A tryptophan with a tyrosine beside it marks the binding site on this target, an archaeal VapC9 PIN-like domain-containing protein. A 91-residue minibinder is modelled against it. Every gain, loss or tie described here is a computational estimate, as is every structure, and none is a measurement.

Target: MPKVIFDSSFLMAVMERPTTWYEDLGTILGKVEPVMLDCVREELLKISNGEGKRARFASLALEVSRGFAPLPCGGAEVDDEIVSAALSHGAAVATVDGTLIQSLRSAKVKVMSLGGGRVIERS

Starting binder: MYEKLEKYMKKLQKAADKGDLKEVVKIAKERKKELAEAFEDDEEIYNGIVNIANVIRFYFNNPEASSSASSAISAQLDFLEMVVKEAKAKQ

Co-folded model of the target and the binder:
Amino acid sequence: MPKVIFDSSFLMAVMERPTTWYEDLGTILGKVEPVMLDCVREELLKISNGEGKRARFASLALEVSRGFAPLPCGGAEVDDEIVSAALSHGAAVATVDGTLIQSLRSAKVKVMSLGGGRVIERS
Amino acid sequence: MYEKLEKYMKKLQKAADKGDLKEVVKIAKERKKELAEAFEDDEEIYNGIVNIANVIRFYFNNPEASSSASSAISAQLDFLEMVVKEAKAKQ
């Protein structure tokens, strides 16, 4: 069952503008195991403690991701932790962050993103 | 039409509180299409209705995560309740 690591950008995006993200991932990858890094959860928590719509979407992302499989972080920057975890676990990464997409592609990690209201592969 | 949406949300909340995912799915299937169409011109309400359905489907199809379903569905309902209150205040 392929693992998918979700970053904050992807989860907040699908909370703001709903897609069939889980079904779309399943169509592309087969049944997936969603993964949440502890440092990504911490990032969402910081955002959710702010104000406005961004904080609301971070709160929704936190709650939907409570059922995801957790992985610990080693204290590096969040993007570096995501790349490292993807490589060590053979996981794909779901993100809409252009900088992270470039890093993942350079590391030959499979990237799932959003385009045209659906999940697309950006590898 | 707000009254129908609010009754639907209360029904979903009660089923989710019991942990009865089959009942949650049944309630959503009965009313989601009608309510989404009724609110298609209010982007935030429409998105809230659709997102609740997506979260319900995720947990129904991912039983390993089902212990988190009630809290995730309740969070979506709380957000939608806030959006509905804001929309009614603008009438």
């Amino acid at each position: 069952m392929p693992k998918v690591i979700f970053d904050s950008s992807f989860l907040m995006a699908v909370m703001e503008r709903p897609t069939t993200w889980y079904e779309d991932l399943g169509t592309i990858l087969g049944k997936v195991e969603p993964v949440m890094l502890d440092c990504v959860r911490e990032e969402l928590l910081k955002i959710s403690n702010g104000e406005g719509k961004r904080a609301r979407f971070a709160s929704l992302a936190l709650e939907v991701s409570r059922g995801f499989a957790p992985l610990p972080c080693g204290g590096a920057e969040v993007d570096d932790e995501i790349v490292s975890a993807a490589l060590s676990h053979g996981a794909a990464v779901a993100t809409v962050d252009g900088t992270l997409i470039q890093s993942l592609r350079s590391a030959k990690v499979k990237v799932m993103s959003l385009g045209g209201g659906r999940v697309i592969e950006r590898s | 039409m707000y009254e129908k949406l609010e009754k639907y949300m209360k029904k979903l909340q009660k089923a989710a509180d019991k942990g009865d995912l089959k009942e949650v799915v049944k309630i959503a299937k009965e009313r989601k299409k009608e309510l989404a169409e009724a609110f298609e011109d209010d982007e935030e309400i429409y998105n809230g209705i659709v997102n609740i359905a997506n979260v319900i489907r995720f947990y129904f199809n991912n039983p390993e995560a089902s212990s988190s379903a009630s809290s995730a569905i309740s969070a979506q309902l709380d957000f939608l309740e806030m959006v509905v209150k804001e929309a009614k205040a603008k009438q």

Mutations are always in the binder, whose helices 3 and 4 face the target. Each variant is built on and compared with the template, the best design so far.

What do N54R in helix 3 and Q76V and M82A in helix 4 do?

Result: Computed binding goes down sharply. In the template, N54 hydrogen-bonds to the backbone of target T19, while Q76 and M82 rest against target L60 and R56. The variant has no reliable placement, so the cause cannot be traced.

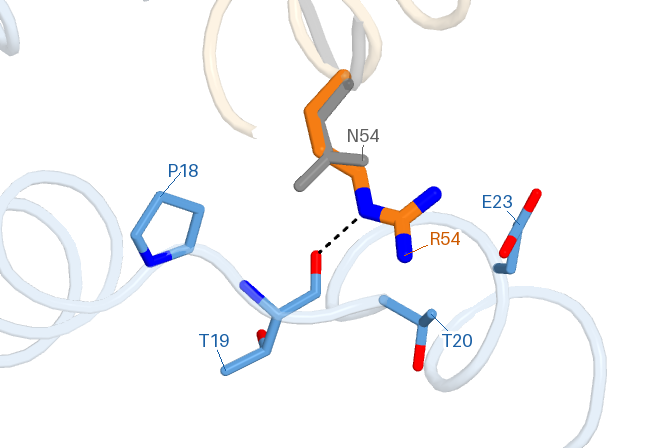
N54R near target P18, T19, T20 and E23, with the old side chain gray, the new one orange and target residues blue. Only one of the repeated predictions is pictured each time, with dashes for its possible hydrogen bonds; the description keeps to bonds found in a majority of the models.

How does the binder fare with F58L, S68A and F79A?

Result: It comes out behind in the prediction. L58 keeps target Y22, P34 and F68 but loses W21, and A68 still meets target R66. Where F79 covered target R56, F57 and L60, alanine only grazes M15 and L60. The binder shifts, perhaps because less nonpolar surface is buried.

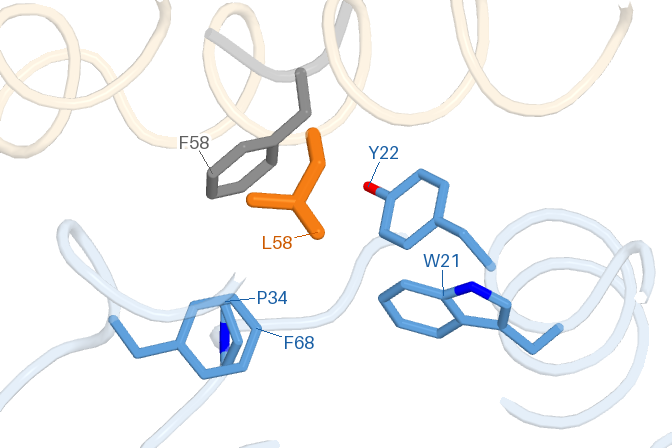
F58L with target W21, Y22, P34 and F68, the old binder laid onto the new pose.

What follows from Y46V in helix 3 and E64S in the loop after it?

Result: Computed binding is essentially unchanged. Position 46 has no lasting target contact either way, and serine gives up only a glancing touch on target M1. The template stays.

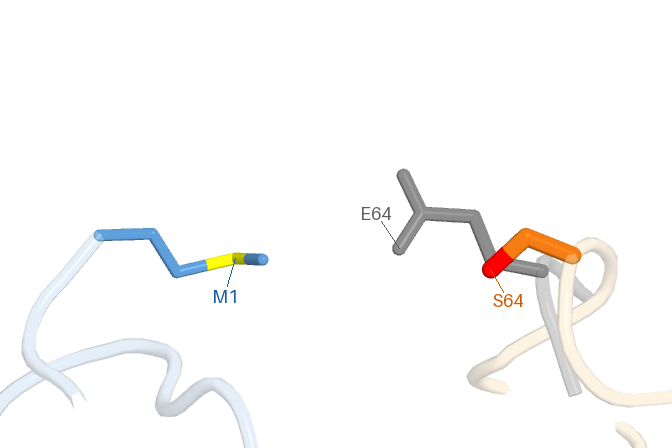
E64S near target M1.

What happens with E43D, V55F and N62W?

Result: The calculation strongly disfavors them. D43 loses a faint contact with target R17. F55 reaches beyond target V64 to M15 and W21, and W62 lies against target Y22, V32, P34 and F68. However, binder F58, N61 and A65 lose their contacts with target P34, K31 and G67, respectively. The new rings may crowd their neighbors.

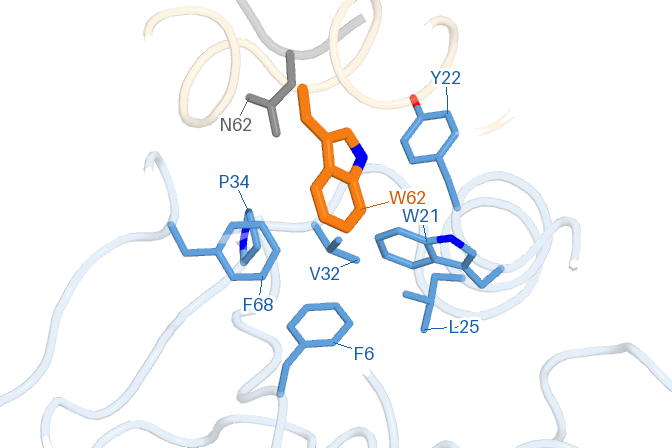
N62W among target W21, Y22, V32, P34 and F68.

Where do N54G, F58E and E64A leave the design?

Result: Far behind in the prediction, with no dependable pose. Glycine removes the amide beside target T19, and glutamate puts a charge where F58 met target W21, Y22 and F68. Burying that charge is probably costly, though no mutation is isolated.

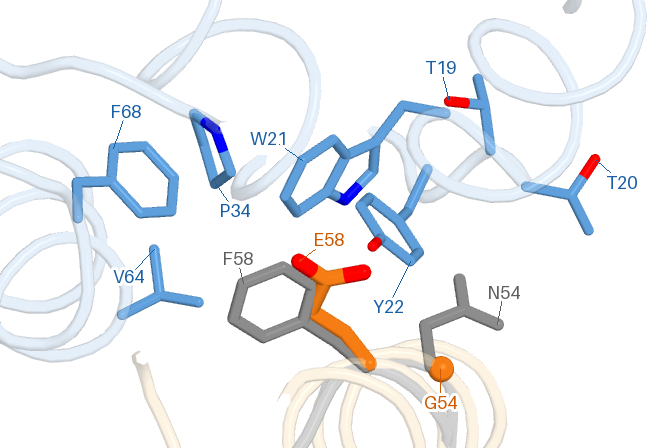
F58E and N54G near target T19, W21, Y22 and F68, the variant laid onto the earlier design's pose.

What is the effect of E44Y, A75G and E86Q?

Result: The modelled interface deteriorates badly, and no convincing complex forms. Tyrosine cannot reproduce E44's salt bridge to target K53. Glycine removes the methyl that touched target E63 and may loosen helix 4. E86 only brushed target R56.

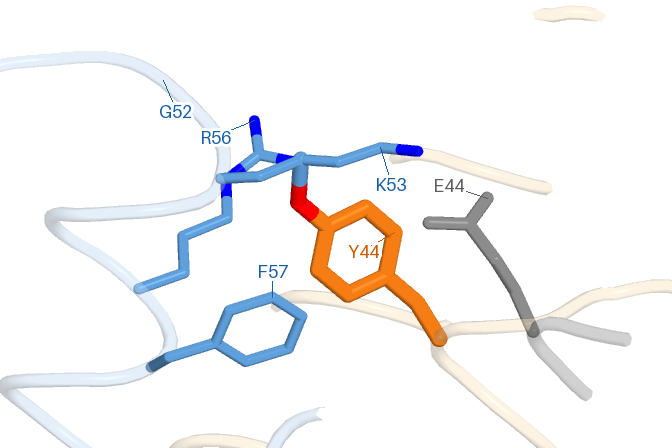
E44Y near target G52, K53, R56 and F57.

How do E44F, N51E and R57Y, all in helix 3, perform?

Result: Computed binding falls steeply, and the pose is uncertain. The aromatics cannot form the salt bridges to target K53 and E23. Glutamate also lacks the donor with which N51 can hydrogen-bond to the backbone of target M15.

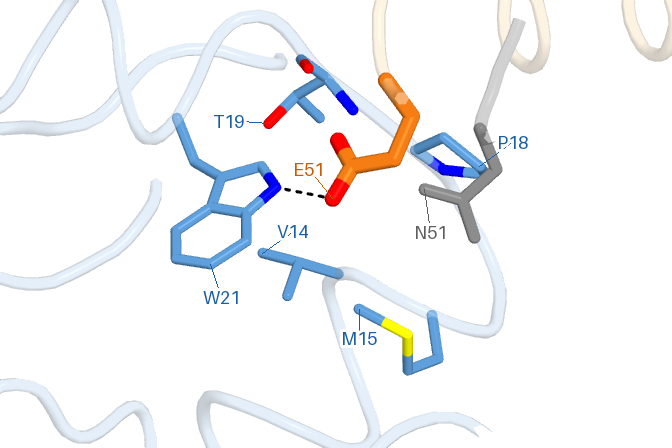
N51E near target M15, P18, T19 and W21.

What about V50I, Y59L and S68T?

Result: The calculation disfavors this variant. I50 and T68 keep their partners, target P18 and R66. Leucine lacks Y59's hydroxyl and loses the hydrogen bond to the backbone of target V64, a plausible cause. Binder N61 and A65 also let go of the target.

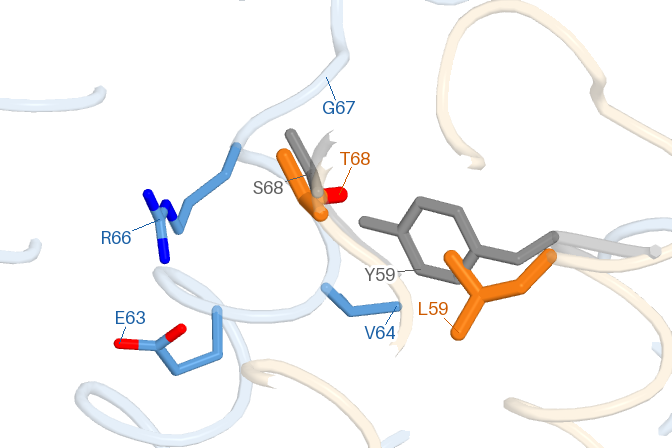
S68T and Y59L near target E63, V64, R66 and G67.

How does helix 4 respond to S68T, F79Y and M82E?

Result: The modelled interface improves. T68 still touches target R66, and Y79 preserves the ring packing on target R56, F57 and L60. E82 turns simple packing against target R56 into a salt bridge, the likeliest source of the gain, though it is not tested alone. All three mutations enter the template.

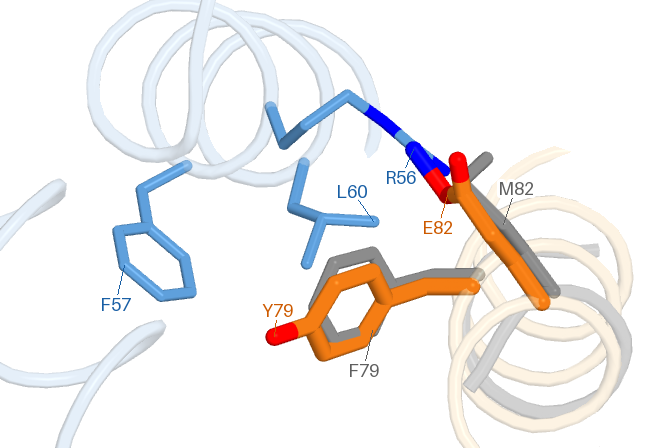
F79Y and M82E with target R56, F57 and L60.

What do N47L, E64S and A72V bring?

Result: Computed binding goes down, and the binder adopts a different pose. N47 lay on target P18 and hydrogen-bonded to the backbone of E16, whereas leucine sits by target G52 and K53. S64 now engages target Y22 and E23, and V72 stays on target E63. Losing the amide may help dislodge helix 3.

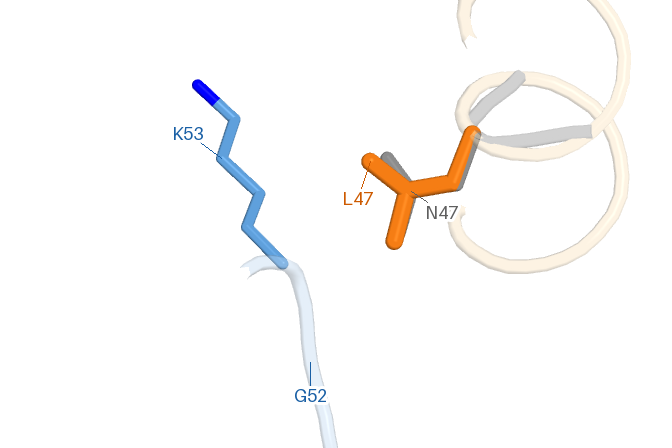
N47L with target G52 and K53, the old binder laid onto the new pose.

What comes of pairing N51R with F58V?

Result: The pair comes out ahead in the prediction. R51 keeps the backbone hydrogen bond to target M15 and the packing on M15 and P18. V58 retains target W21 and Y22 but gives up P34 and F68. Binder Y59 gains packing and a backbone hydrogen bond at target G67, while binder N61 and N62 lose contacts. The smaller valine may let the helix settle differently. Both mutations join the template.

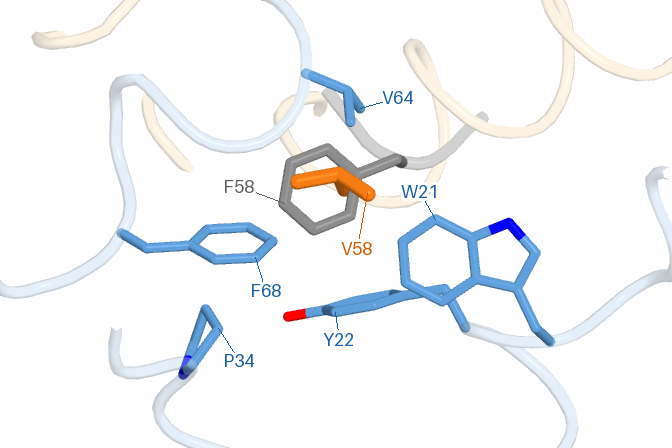
F58V near target W21, Y22, P34, V64 and F68.

How do N54Q, V58F and Q76I compare?

Result: They are heavily disfavored by the calculation. Q54 touches target P18 and T19 without the backbone hydrogen bond, F58 meets target Y22 and F68 but misses W21, and I76 scarcely reaches target L60. Binder Y59 loses target G67, consistent with a bulky residue 58 hindering that contact.

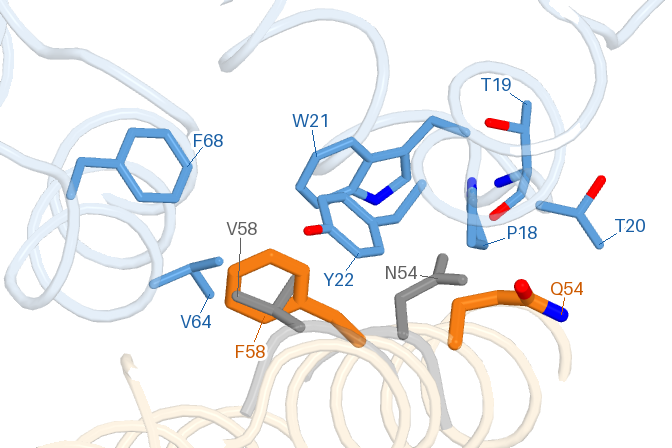
V58F and N54Q near target P18, T19, W21, Y22 and F68.

What changes with A53H, N54Q and R57Q?

Result: The modelled interface deteriorates. H53, like alanine, makes no stable target contact. Q54 trades the hydrogen bond to target T19 for others along W21, Y22 and E23, while Q57 touches target E23 without a salt bridge. The new hydrogen bonds apparently fail to offset the losses.

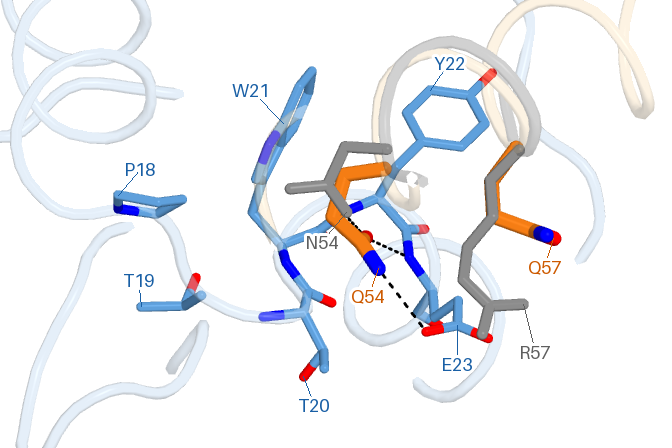
N54Q and R57Q near target T19, W21, Y22 and E23.

What does the calculation make of E44D, N47Q and R51N?

Result: Computed binding drops greatly, leaving no trustworthy pose. Aspartate keeps the charge but may be too short to reach target K53, and glutamine lengthens the side chain beside target P18. Asparagine held position 51 in earlier templates, so its return is not an obvious explanation.

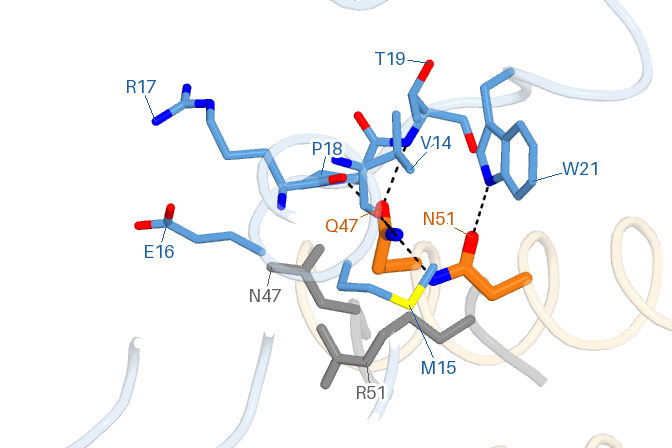
R51N and N47Q near target M15, E16, R17 and P18.

What results from Y8F in helix 1 together with N47Q?

Result: This variant lands far behind in the prediction. Position 8 stays off the interface, and Q47 still rests on target P18. Binder Y59 exchanges target G67 for a backbone hydrogen bond to target E63. These modest changes do not explain so large a drop.

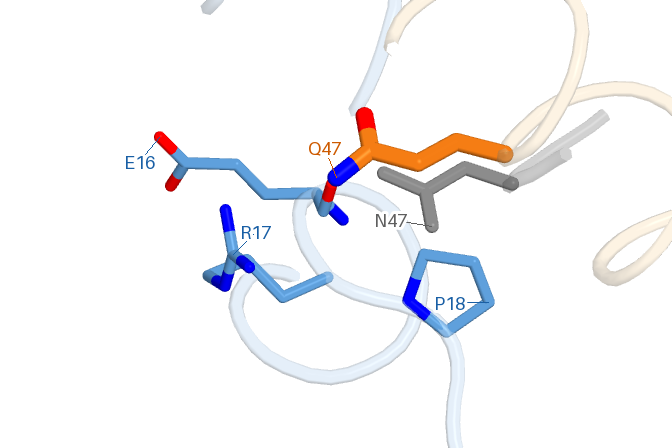
N47Q near target E16, R17 and P18.

How do V50A, R51M and Y79L turn out?

Result: The modelled interface deteriorates severely, with no credible placement. Alanine offers target P18 less surface, methionine cannot donate a side-chain hydrogen bond to target M15, and leucine removes the ring on target R56, F57 and L60. Any of these could contribute.

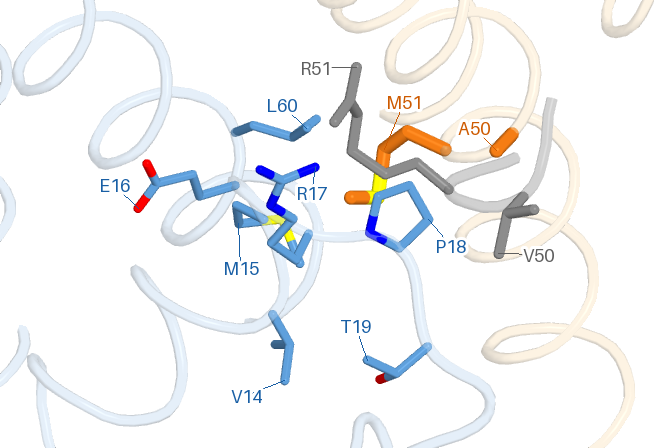
R51M and V50A near target M15, P18, T19 and L60.

The best design carries N51R, F58V, S68T, F79Y and M82E. It comes out far ahead of the start in the prediction, with a confidently modelled interface.

Final binder: MYEKLEKYMKKLQKAADKGDLKEVVKIAKERKKELAEAFEDDEEIYNGIVRIANVIRVYFNNPEASSTASSAISAQLDYLEEVVKEAKAKQ

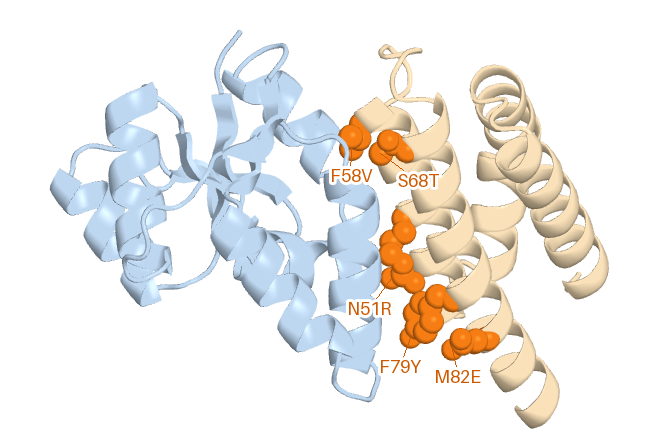
The whole final complex, with the target pale blue, the binder pale orange and side chains that differ from the start as orange spheres.

Since mutations come in groups, preferences at single positions remain inferences. The predictions favor complementary charges: binder E44, R57 and E82 opposite target K53, E23 and R56. They favor hydrogen-bond donors facing the target backbone, with binder R51 at M15, N54 at T19 and Y59 at V64 and G67. Packing comes from binder N47 and V50 on target P18, a compact nonpolar residue at 58 against target W21 and Y22, and an aromatic at 79 over target R56, F57 and L60.

The predictions disfavor variants that replace E44, N47 or N54, even with close relatives, or that remove the ring at 79, put a charge at 58, or add large rings at 55 and 62 together.